Student: The target is the UPF0102 protein SPICUR_07695 from Gammaproteobacteria: MNETPRARGAAAEDHALHYLQREGLRLKTRNFRIRRGEIDLIMEDNGEIVFVEVRARQSSRFGDGIDSITVAKRRRLIAAARAWLQRQRDEPMTRFDVIAVEPNTHQVEWIRDAFHADD

The starting nanobody, numbered sequentially along its chain, is: QVQLVQSGGGLVQAGGSLRLSCAASVRISSLFAMGWYRQAPGKQRELVADISRYGLTIYADSGKGRFTISRDNAKNTVYLQMNRLKPEDTAVYYCHAQLDEDIDNDAWGQGTQVTVSS

The two are predicted to dock like this:
């Protein structure tokens, strides 16, 4: 059955959420958006807030920079993360993770601490 | 209320196979995920296998390569095929359904004993 690109993106986000929940993380917010950025999943891992970027990875034999997080994308993620944190009552520990889901095999690559806000 | 009715299980010798079934009272295509957990005496309940509404599967390491989860939407049933069973697989197996993205909005089956003798 052929899936549309929009359905594949929705499936990738659901798969990432499904995977992370089975790894013991709990969902706080999905698709948090501000004018300058957005975060696909905001999760909690034993009191640490995890900001997750979900990517639908295509197979690439050479692993070029196509899948890497650009500086511009990192800045948008950080802006959204700071906006979300300002709404919270506490100051939790935080990290930024990336989940890449291969759309045909459903293999998951979970990159913990993919980058830091101070970078 | 979502009800999950389990069948299958029983006693089998090491190396044997069993298939567990779990029938749901609602259309399983609408549920976020369904799967199987197990609990051996004195141990915590642990994930065995899970399948999302998009058909994406997760397998715990303990059964990977030996266990296969599948679903039949027409019968509202999820199956766990367990091959090359080991005594360590002895446990009560529970069907689980996650109704939506809230993992606490779930339902559990009654449990089915699987016993693998050496």
């Amino acid at each position: 059955m052929n899936e549309t690109p929009r359905a594949r993106g929705a499936a990738a986000e659901d798969h990432a959420l499904h995977y992370l929940q089975r790894e013991g993380l709990r969902l706080k917010t999905r698709n948090f958006r501000i004018r300058r950025g957005e975060i696909d999943l905001i999760m909690e891992d034993n009191g640490e807030i995890v900001f997750v970027e979900v990517r639908a990875r295509q197979s690439s034999r050479f692993g070029d920079g196509i899948d890497s997080i650009t500086v511009a994308k990192r800045r948008r993620l950080i802006a959204a993360a700071r906006a979300w944190l300002q709404r919270q009552r506490d100051e939790p520990m935080t990290r930024f993770d990336v989940i890449a889901v291969e759309p045909n095999t459903h293999q998951v690559e979970w990159i913990r601490d993919a980058f830091h806000a101070d970078d | 209320q979502v009800q999950l009715v389990q069948s299958g299980g029983g006693l089998v010798q090491a190396g044997g196979s069993l298939r567990l079934s779990c029938a749901a009272s609602v259309r399983i295509s609408s549920l976020f995920a369904m799967g199987w957990y197990r609990q051996a005496p004195g141990k915590q309940r642990e994930l065995v296998a899970d399948i999302s509404r998009y058909g994406l599967t997760i397998y715990a390491d303990s059964g990977k390569g030996r266990f296969t989860i599948s679903r039949d939407n027409a019968k509202n049933t999820v199956y766990l095929q367990m091959n090359r069973l080991k005594p360590e697989d002895t446990a009560v197996y529970y069907c689980h359904a996650q109704l939506d993205e809230d993992i606490d909005n779930d339902a559990w089956g009654q449990g089915t004993q699987v016993t693998v003798s050496s």

Tutor: All structures and outcomes here are computed rather than measured, so every statement about binding is a prediction from a modeled interface.

Student: The first trial changes the binder's Ser52 to Lys. This CDR2 serine rests against the target's His18. What happens?

Tutor: Computed binding goes down sharply, and no reliable bound arrangement emerges. A long, positively charged side chain may be hard to accommodate so close to the target's helix.

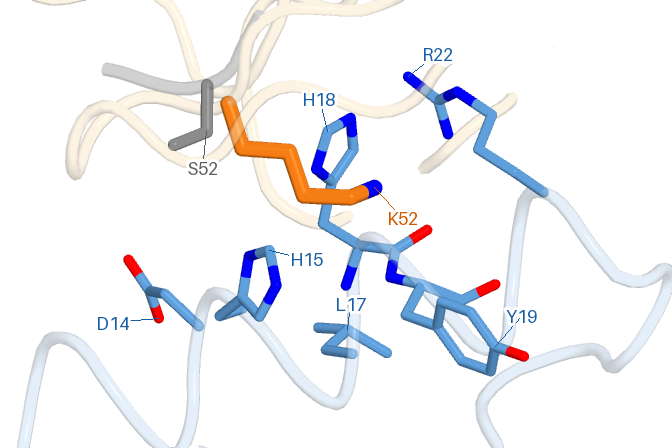
Ser52 to Lys overlaid on the template's pose near His15 and His18, with the old side chain gray, the new one orange and target residues blue. The close-ups each come from a single predicted structure, whose polar contacts are dashed; only those that persist from model to model count as bonds in the text.

Student: What about Phe32 to Ile, Asp50 to Tyr and Leu56 to Ile together? In CDR1, Phe32 covers the target's Asp14, Leu17 and His18. In CDR2, Asp50 hydrogen-bonds to target His18 and forms a salt bridge with Arg22, while Leu56 meets target His15 and His106.

Tutor: The variant ranks far worse, and its placement is uncertain. The blame cannot be divided among these replacements.

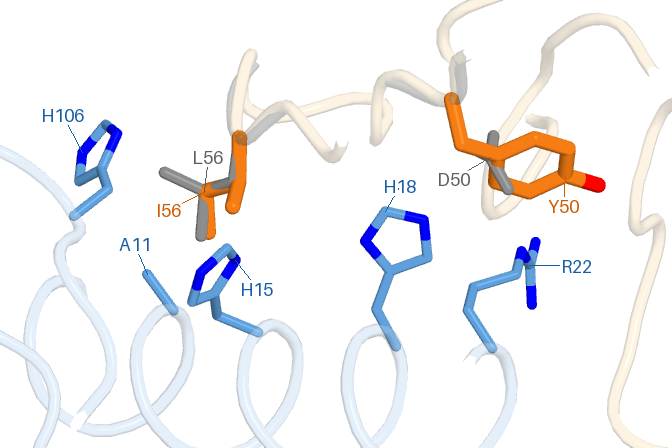
Leu56 to Ile and Asp50 to Tyr overlaid on the template's pose, near target His15, His18, Arg22 and His106.

Student: Suppose we change only Phe32 to Arg, at the ring lying over target Asp14, Leu17 and His18.

Tutor: That is a much poorer predicted binder. Arginine hydrogen-bonds to the backbone of Asp14, but the ring's packing is gone. The binder's Arg53 also loses its salt bridge to Asp14, and its Tyr54 leaves target Ala11. A polar link apparently cannot substitute for a broad, flat surface here.

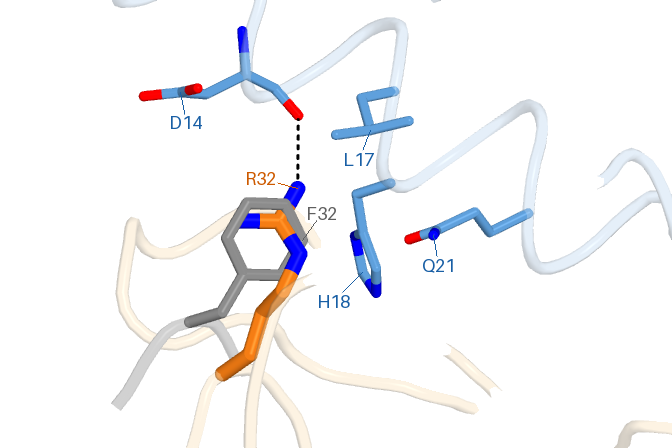
Phe32 to Arg beside target Asp14, Leu17 and His18.

Student: And Tyr54 to Arg? This CDR2 tyrosine leans on target Ala11 and Asp14.

Tutor: It ranks far worse, with no dependable pose. Arginine might seem a natural partner for Asp14, but this spot may need a ring lying against the helix more than an opposite charge.

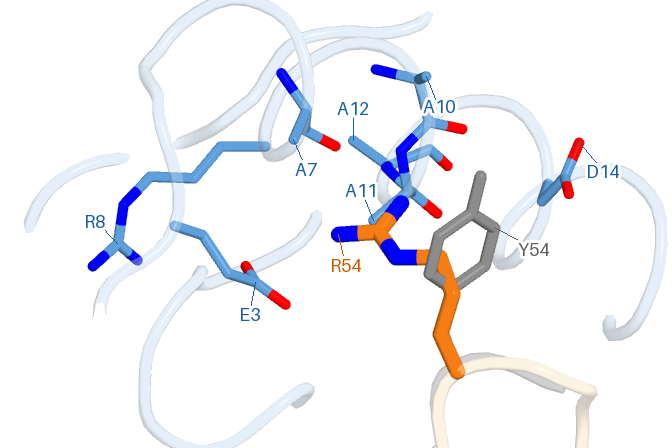
Tyr54 to Arg overlaid on the template's pose, near target Ala11 and Asp14.

Student: How does Ser52 to Tyr fare, where the serine touches target His18?

Tutor: Computed binding drops steeply, and the complex is poorly defined. The rigid ring is probably too bulky for the space.

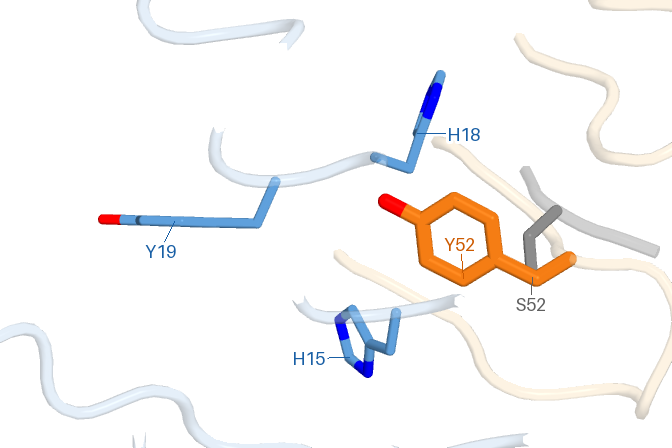
Ser52 to Tyr with target His15, His18 and Tyr19.

Student: Next come Phe32 to His, Tyr54 to Arg and Leu56 to Thr. The old residues reach target Asp14, Leu17 and His18; Ala11 and Asp14; and His15 and His106, respectively.

Tutor: The combination ranks far worse and has no trustworthy pose. Arg54 alone already does this, so we learn little about its companions.

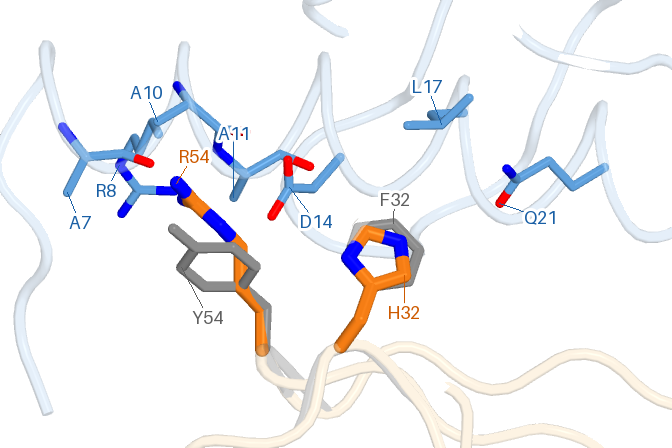
Phe32 to His and Tyr54 to Arg overlaid on the template's pose, near target Ala11, Asp14 and Leu17.

Student: Take Ile51 to Thr, Tyr54 to His and Asp104 to Met. Ile51 in CDR2 grazes target His18, Tyr54 contacts Ala11 and Asp14, and Asp104 in CDR3 forms a salt bridge with target Arg26.

Tutor: Computed binding goes down. Thr51 still only brushes His18. His54 keeps the tyrosine's partners, reaches His15 and hydrogen-bonds to Asp14, while Met104 finds no lasting partner. The missing salt bridge is a plausible cause, though this trial does not isolate it.

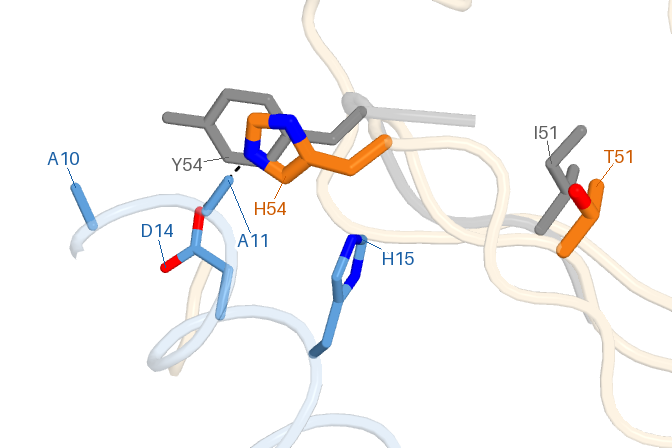
Tyr54 to His and Ile51 to Thr, with target Ala11, Asp14 and His15.

Student: What of Ser52 to Arg, Ile58 to Leu and Asp104 to Gln? Ser52 touches target His18, Ile58 in CDR2 nestles against His18, Tyr19 and Arg22, and Asp104 pairs with Arg26.

Tutor: This is a far poorer predicted binder, with no settled placement. Arg52 resembles the earlier lysine and is a suspect, but the other replacements may contribute.

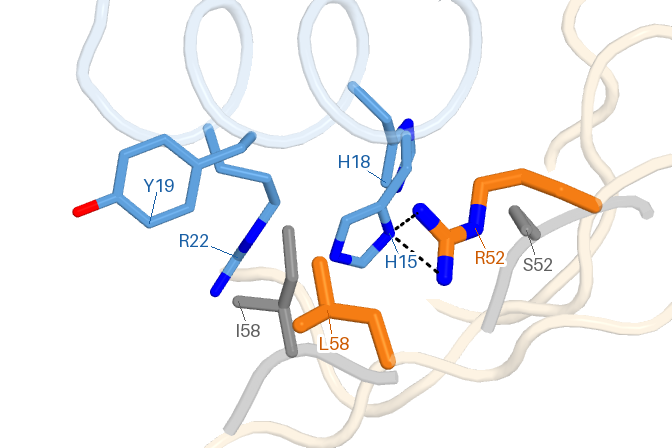
Ile58 to Leu and Ser52 to Arg, with target His18, Tyr19 and Arg22.

Student: And Ile58 to Ala alone, at that contact with target His18, Tyr19 and Arg22?

Tutor: It ranks worse. Alanine makes no steady contact, the binder's Ser52 loses His18, and its Gln98 loses a hydrogen bond to Arg22. Isoleucine's nonpolar bulk seems both to fill this space and to steady other contacts.

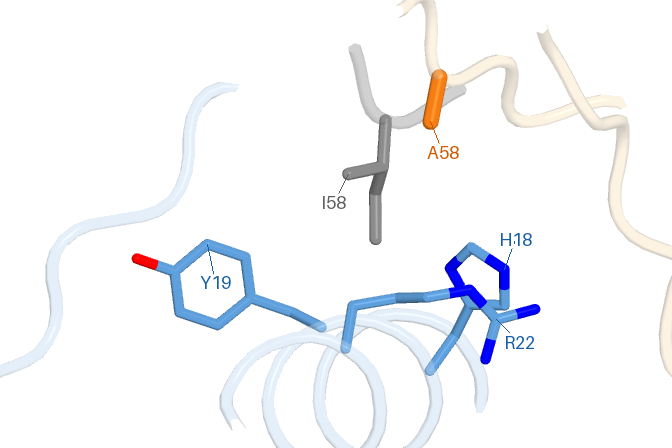
Ile58 to Ala facing target His18, Tyr19 and Arg22.

Student: Now Ser52 to Phe, again next to target His18?

Tutor: Computed binding falls a long way, leaving no credible pose. Phenylalanine behaves like tyrosine, which points to the ring rather than the hydroxyl as the problem.

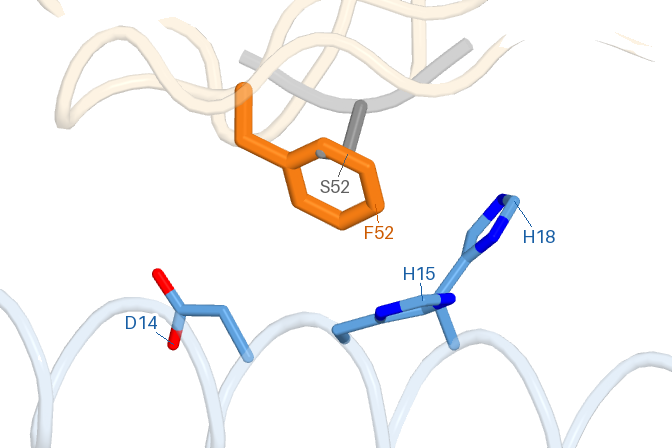
Ser52 to Phe near target Asp14, His15 and His18.

Student: In CDR3, Glu101 touches target Leu27, forms a salt bridge with Arg30 and hydrogen-bonds through its backbone to Gln21. What does Glu101 to Gly do?

Tutor: It gives a poorer predicted binder. The backbone bond survives, but the Leu27 and Arg30 contacts vanish, suggesting that glutamate's reach and charge are useful. Glycine may also loosen the loop.

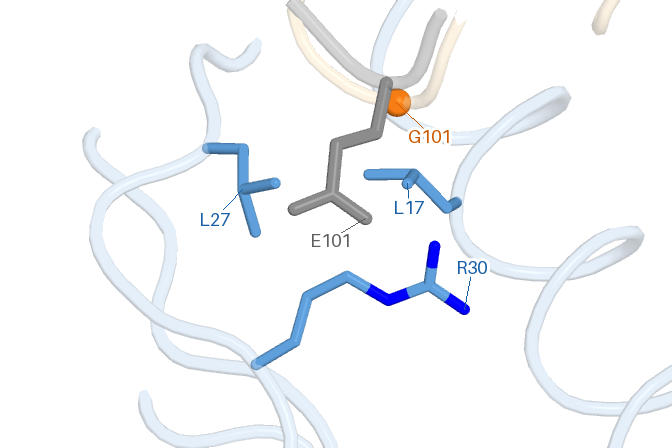
Glu101 to Gly with target Leu17, Leu27 and Arg30.

Student: Consider Asp50 to His. The aspartate hydrogen-bonds to target His18 and pairs with the charge of Arg22.

Tutor: The ranking is about the same, so the template stays. Histidine lies against both residues and hydrogen-bonds to each. The binder's Ala33 gains His18 and its framework Tyr37 bonds to Arg22, while Phe32 loses Asp14. The new contacts may offset the lost salt bridge.

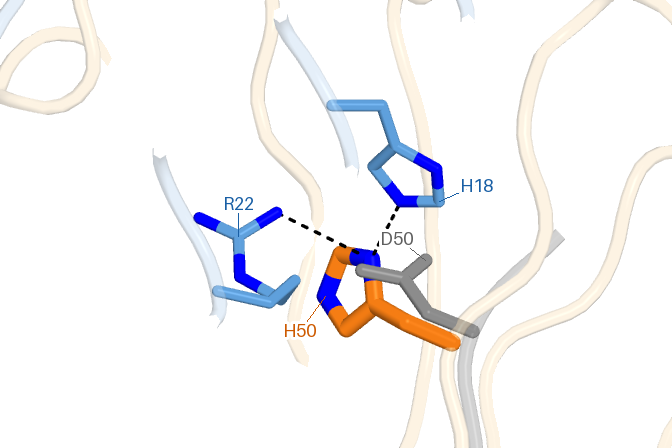
Asp50 to His with target His18 and Arg22.

Student: What about Ser52 to Gln, at the serine's contact with target His18?

Tutor: Computed binding is essentially unchanged, and the serine stays. Glutamine hydrogen-bonds to the backbone of target Ala11. The binder's Tyr54 gains Ala10 and its Ile58 gains His15, but its Arg53 comes near the like-charged target Arg30, perhaps cancelling the benefit. Size alone evidently does not rule out a residue here; a neutral, flexible amide fits.

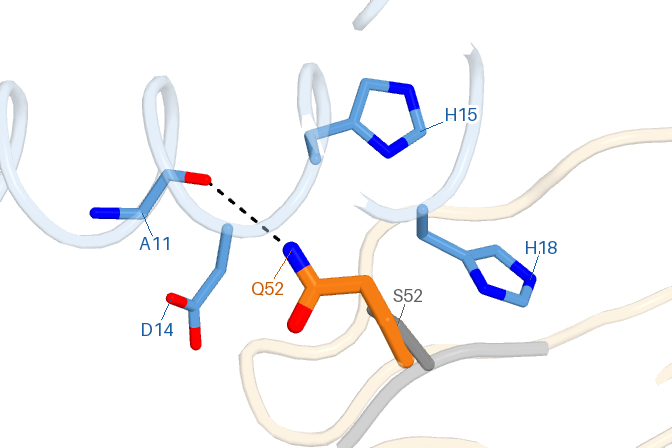
Ser52 to Gln among target Ala11, Asp14, His15 and His18.

Student: Then Phe32 to His, Ala33 to Met and Ile58 to Gln? Phe32 covers target Asp14, Leu17 and His18, its neighbor Ala33 skims His18 and Arg22, and Ile58 meets His18, Tyr19 and Arg22.

Tutor: Together they rank far worse, and the pose is unresolved. All sit around His18, so the packing there may be disrupted, but no single replacement can be blamed.

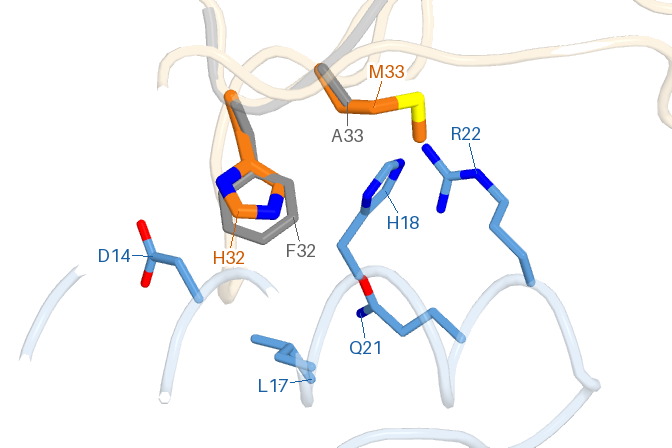
Phe32 to His and Ala33 to Met overlaid on the template's pose, near target Leu17, His18 and Arg22.

Student: Within CDR2, take Arg53 to Ser, Tyr54 to Trp and Leu56 to Tyr. Arg53 has a salt bridge to target Asp14, Tyr54 touches Ala11 and Asp14, and Leu56 touches His15 and His106.

Tutor: Computed binding goes up, and this becomes the template. Ser53 has no stable contact. Trp54 spreads over Asp14, His15 and His18 and hydrogen-bonds to His15, while Tyr56 keeps the leucine's partners. Larger aromatic surfaces may outweigh the lost salt bridge, though the credit belongs to the set.

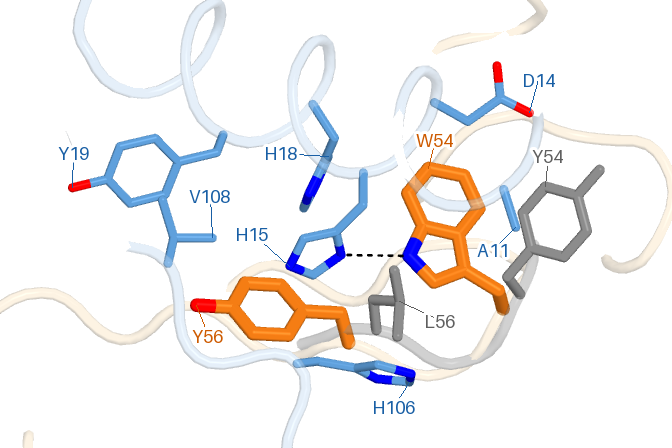
Tyr54 to Trp and Leu56 to Tyr, with target Asp14, His15, His18 and His106.

Student: On that template, Ser52 still rests against target His18. What does Ser52 to Asn do?

Tutor: It ranks better and is carried forward. Asparagine only brushes Asp14, His15 and His18, so its own contacts do not explain the gain. The binder's Trp54 gives up His15 and His18 for Ala10 and Ala11, and its framework Leu47 regains contact with Arg22. The compact amide may help by letting the loop settle differently.

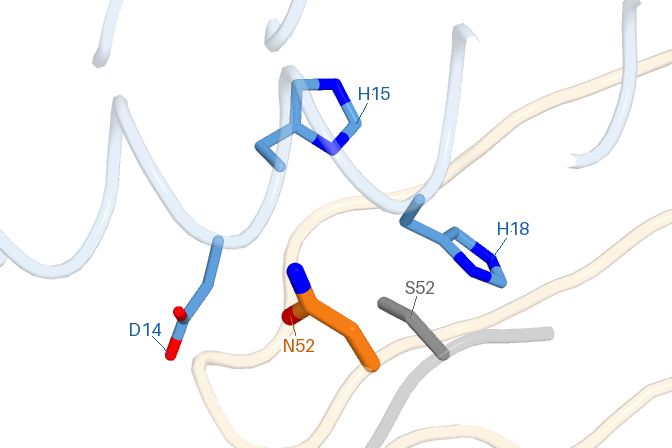
Ser52 to Asn beside target Asp14, His15 and His18.

Student: And Asp50 to Glu? In this template, the aspartate touches target His18 and forms a salt bridge with Arg22, without hydrogen-bonding to the histidine.

Tutor: The result is a better predicted binder and the new template. Glutamate keeps those contacts and adds a hydrogen bond to His18. Its extra methylene probably lets the carboxylate serve both partners.

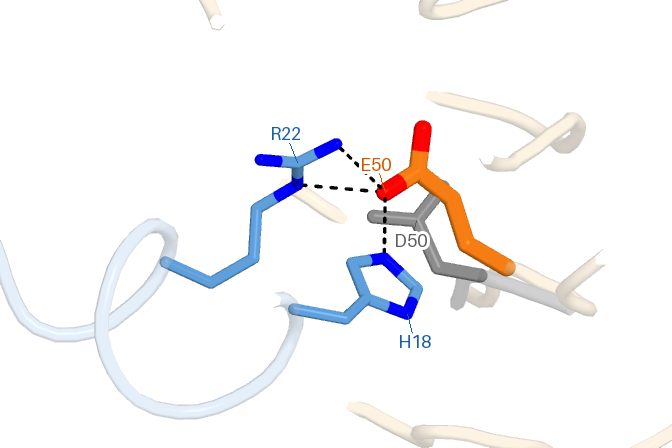
Asp50 to Glu with target His18 and Arg22.

Student: What about Phe32 to Ser, where the ring still covers target Asp14, Leu17 and His18?

Tutor: Computed binding goes down heavily, with no convincing pose. As with arginine, losing the nonpolar ring likely leaves this stretch of helix without a matching surface.

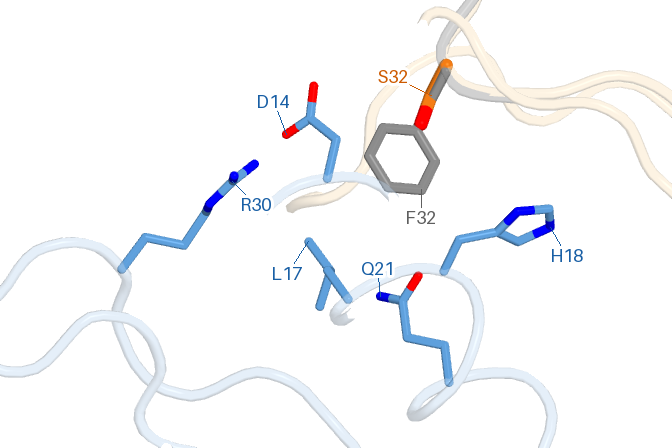
Phe32 to Ser overlaid on the template's pose, near target Asp14, Leu17 and His18.

Student: Which design is best overall?

Tutor: The one carrying Asp50 to Glu, Ser52 to Asn, Arg53 to Ser, Tyr54 to Trp and Leu56 to Tyr. It ranks far better than the start, and its interface is confidently predicted.

Its sequence is: QVQLVQSGGGLVQAGGSLRLSCAASVRISSLFAMGWYRQAPGKQRELVAEINSWGYTIYADSGKGRFTISRDNAKNTVYLQMNRLKPEDTAVYYCHAQLDEDIDNDAWGQGTQVTVSS

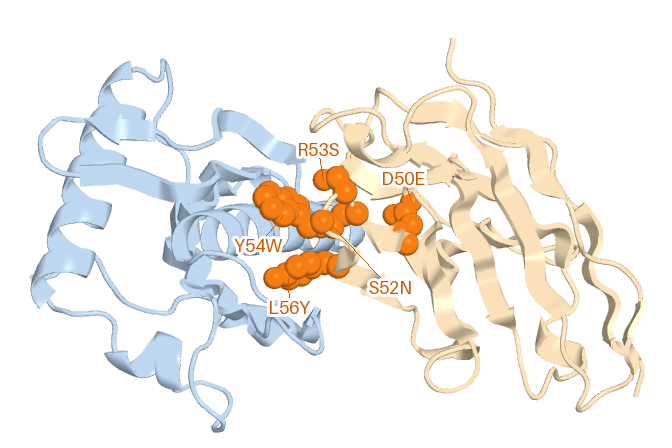
The whole final complex, with the target pale blue, the binder pale orange and side chains that differ from the start as orange spheres.

Student: So what does this target want from a binder?

Tutor: The predictions favor aromatic and nonpolar cover along the target's helix from Ala10 to Arg22. The binder's Phe32 lies over Asp14, Leu17 and His18, and its Ile58 against His15, His18 and Tyr19. Trp54 covers Ala10, Ala11 and Asp14, and Tyr56 extends from His15 to Val101, Pro103 and His106, although these rings are only tested together.

They also favor acids facing the target's arginines: Glu50 at Arg22 with a hydrogen bond to His18, Glu101 at Arg30 and, less certainly, Asp104 at Arg26. The binder's Gln98 adds hydrogen bonds to Gln21 and Arg22. Position 52 suits a neutral polar side chain, with asparagine preferred.

The predictions argue against rings or long positive side chains at binder position 52, arginine at 54, giving up Phe32, and trimming away the side chains of Ile58 or Glu101.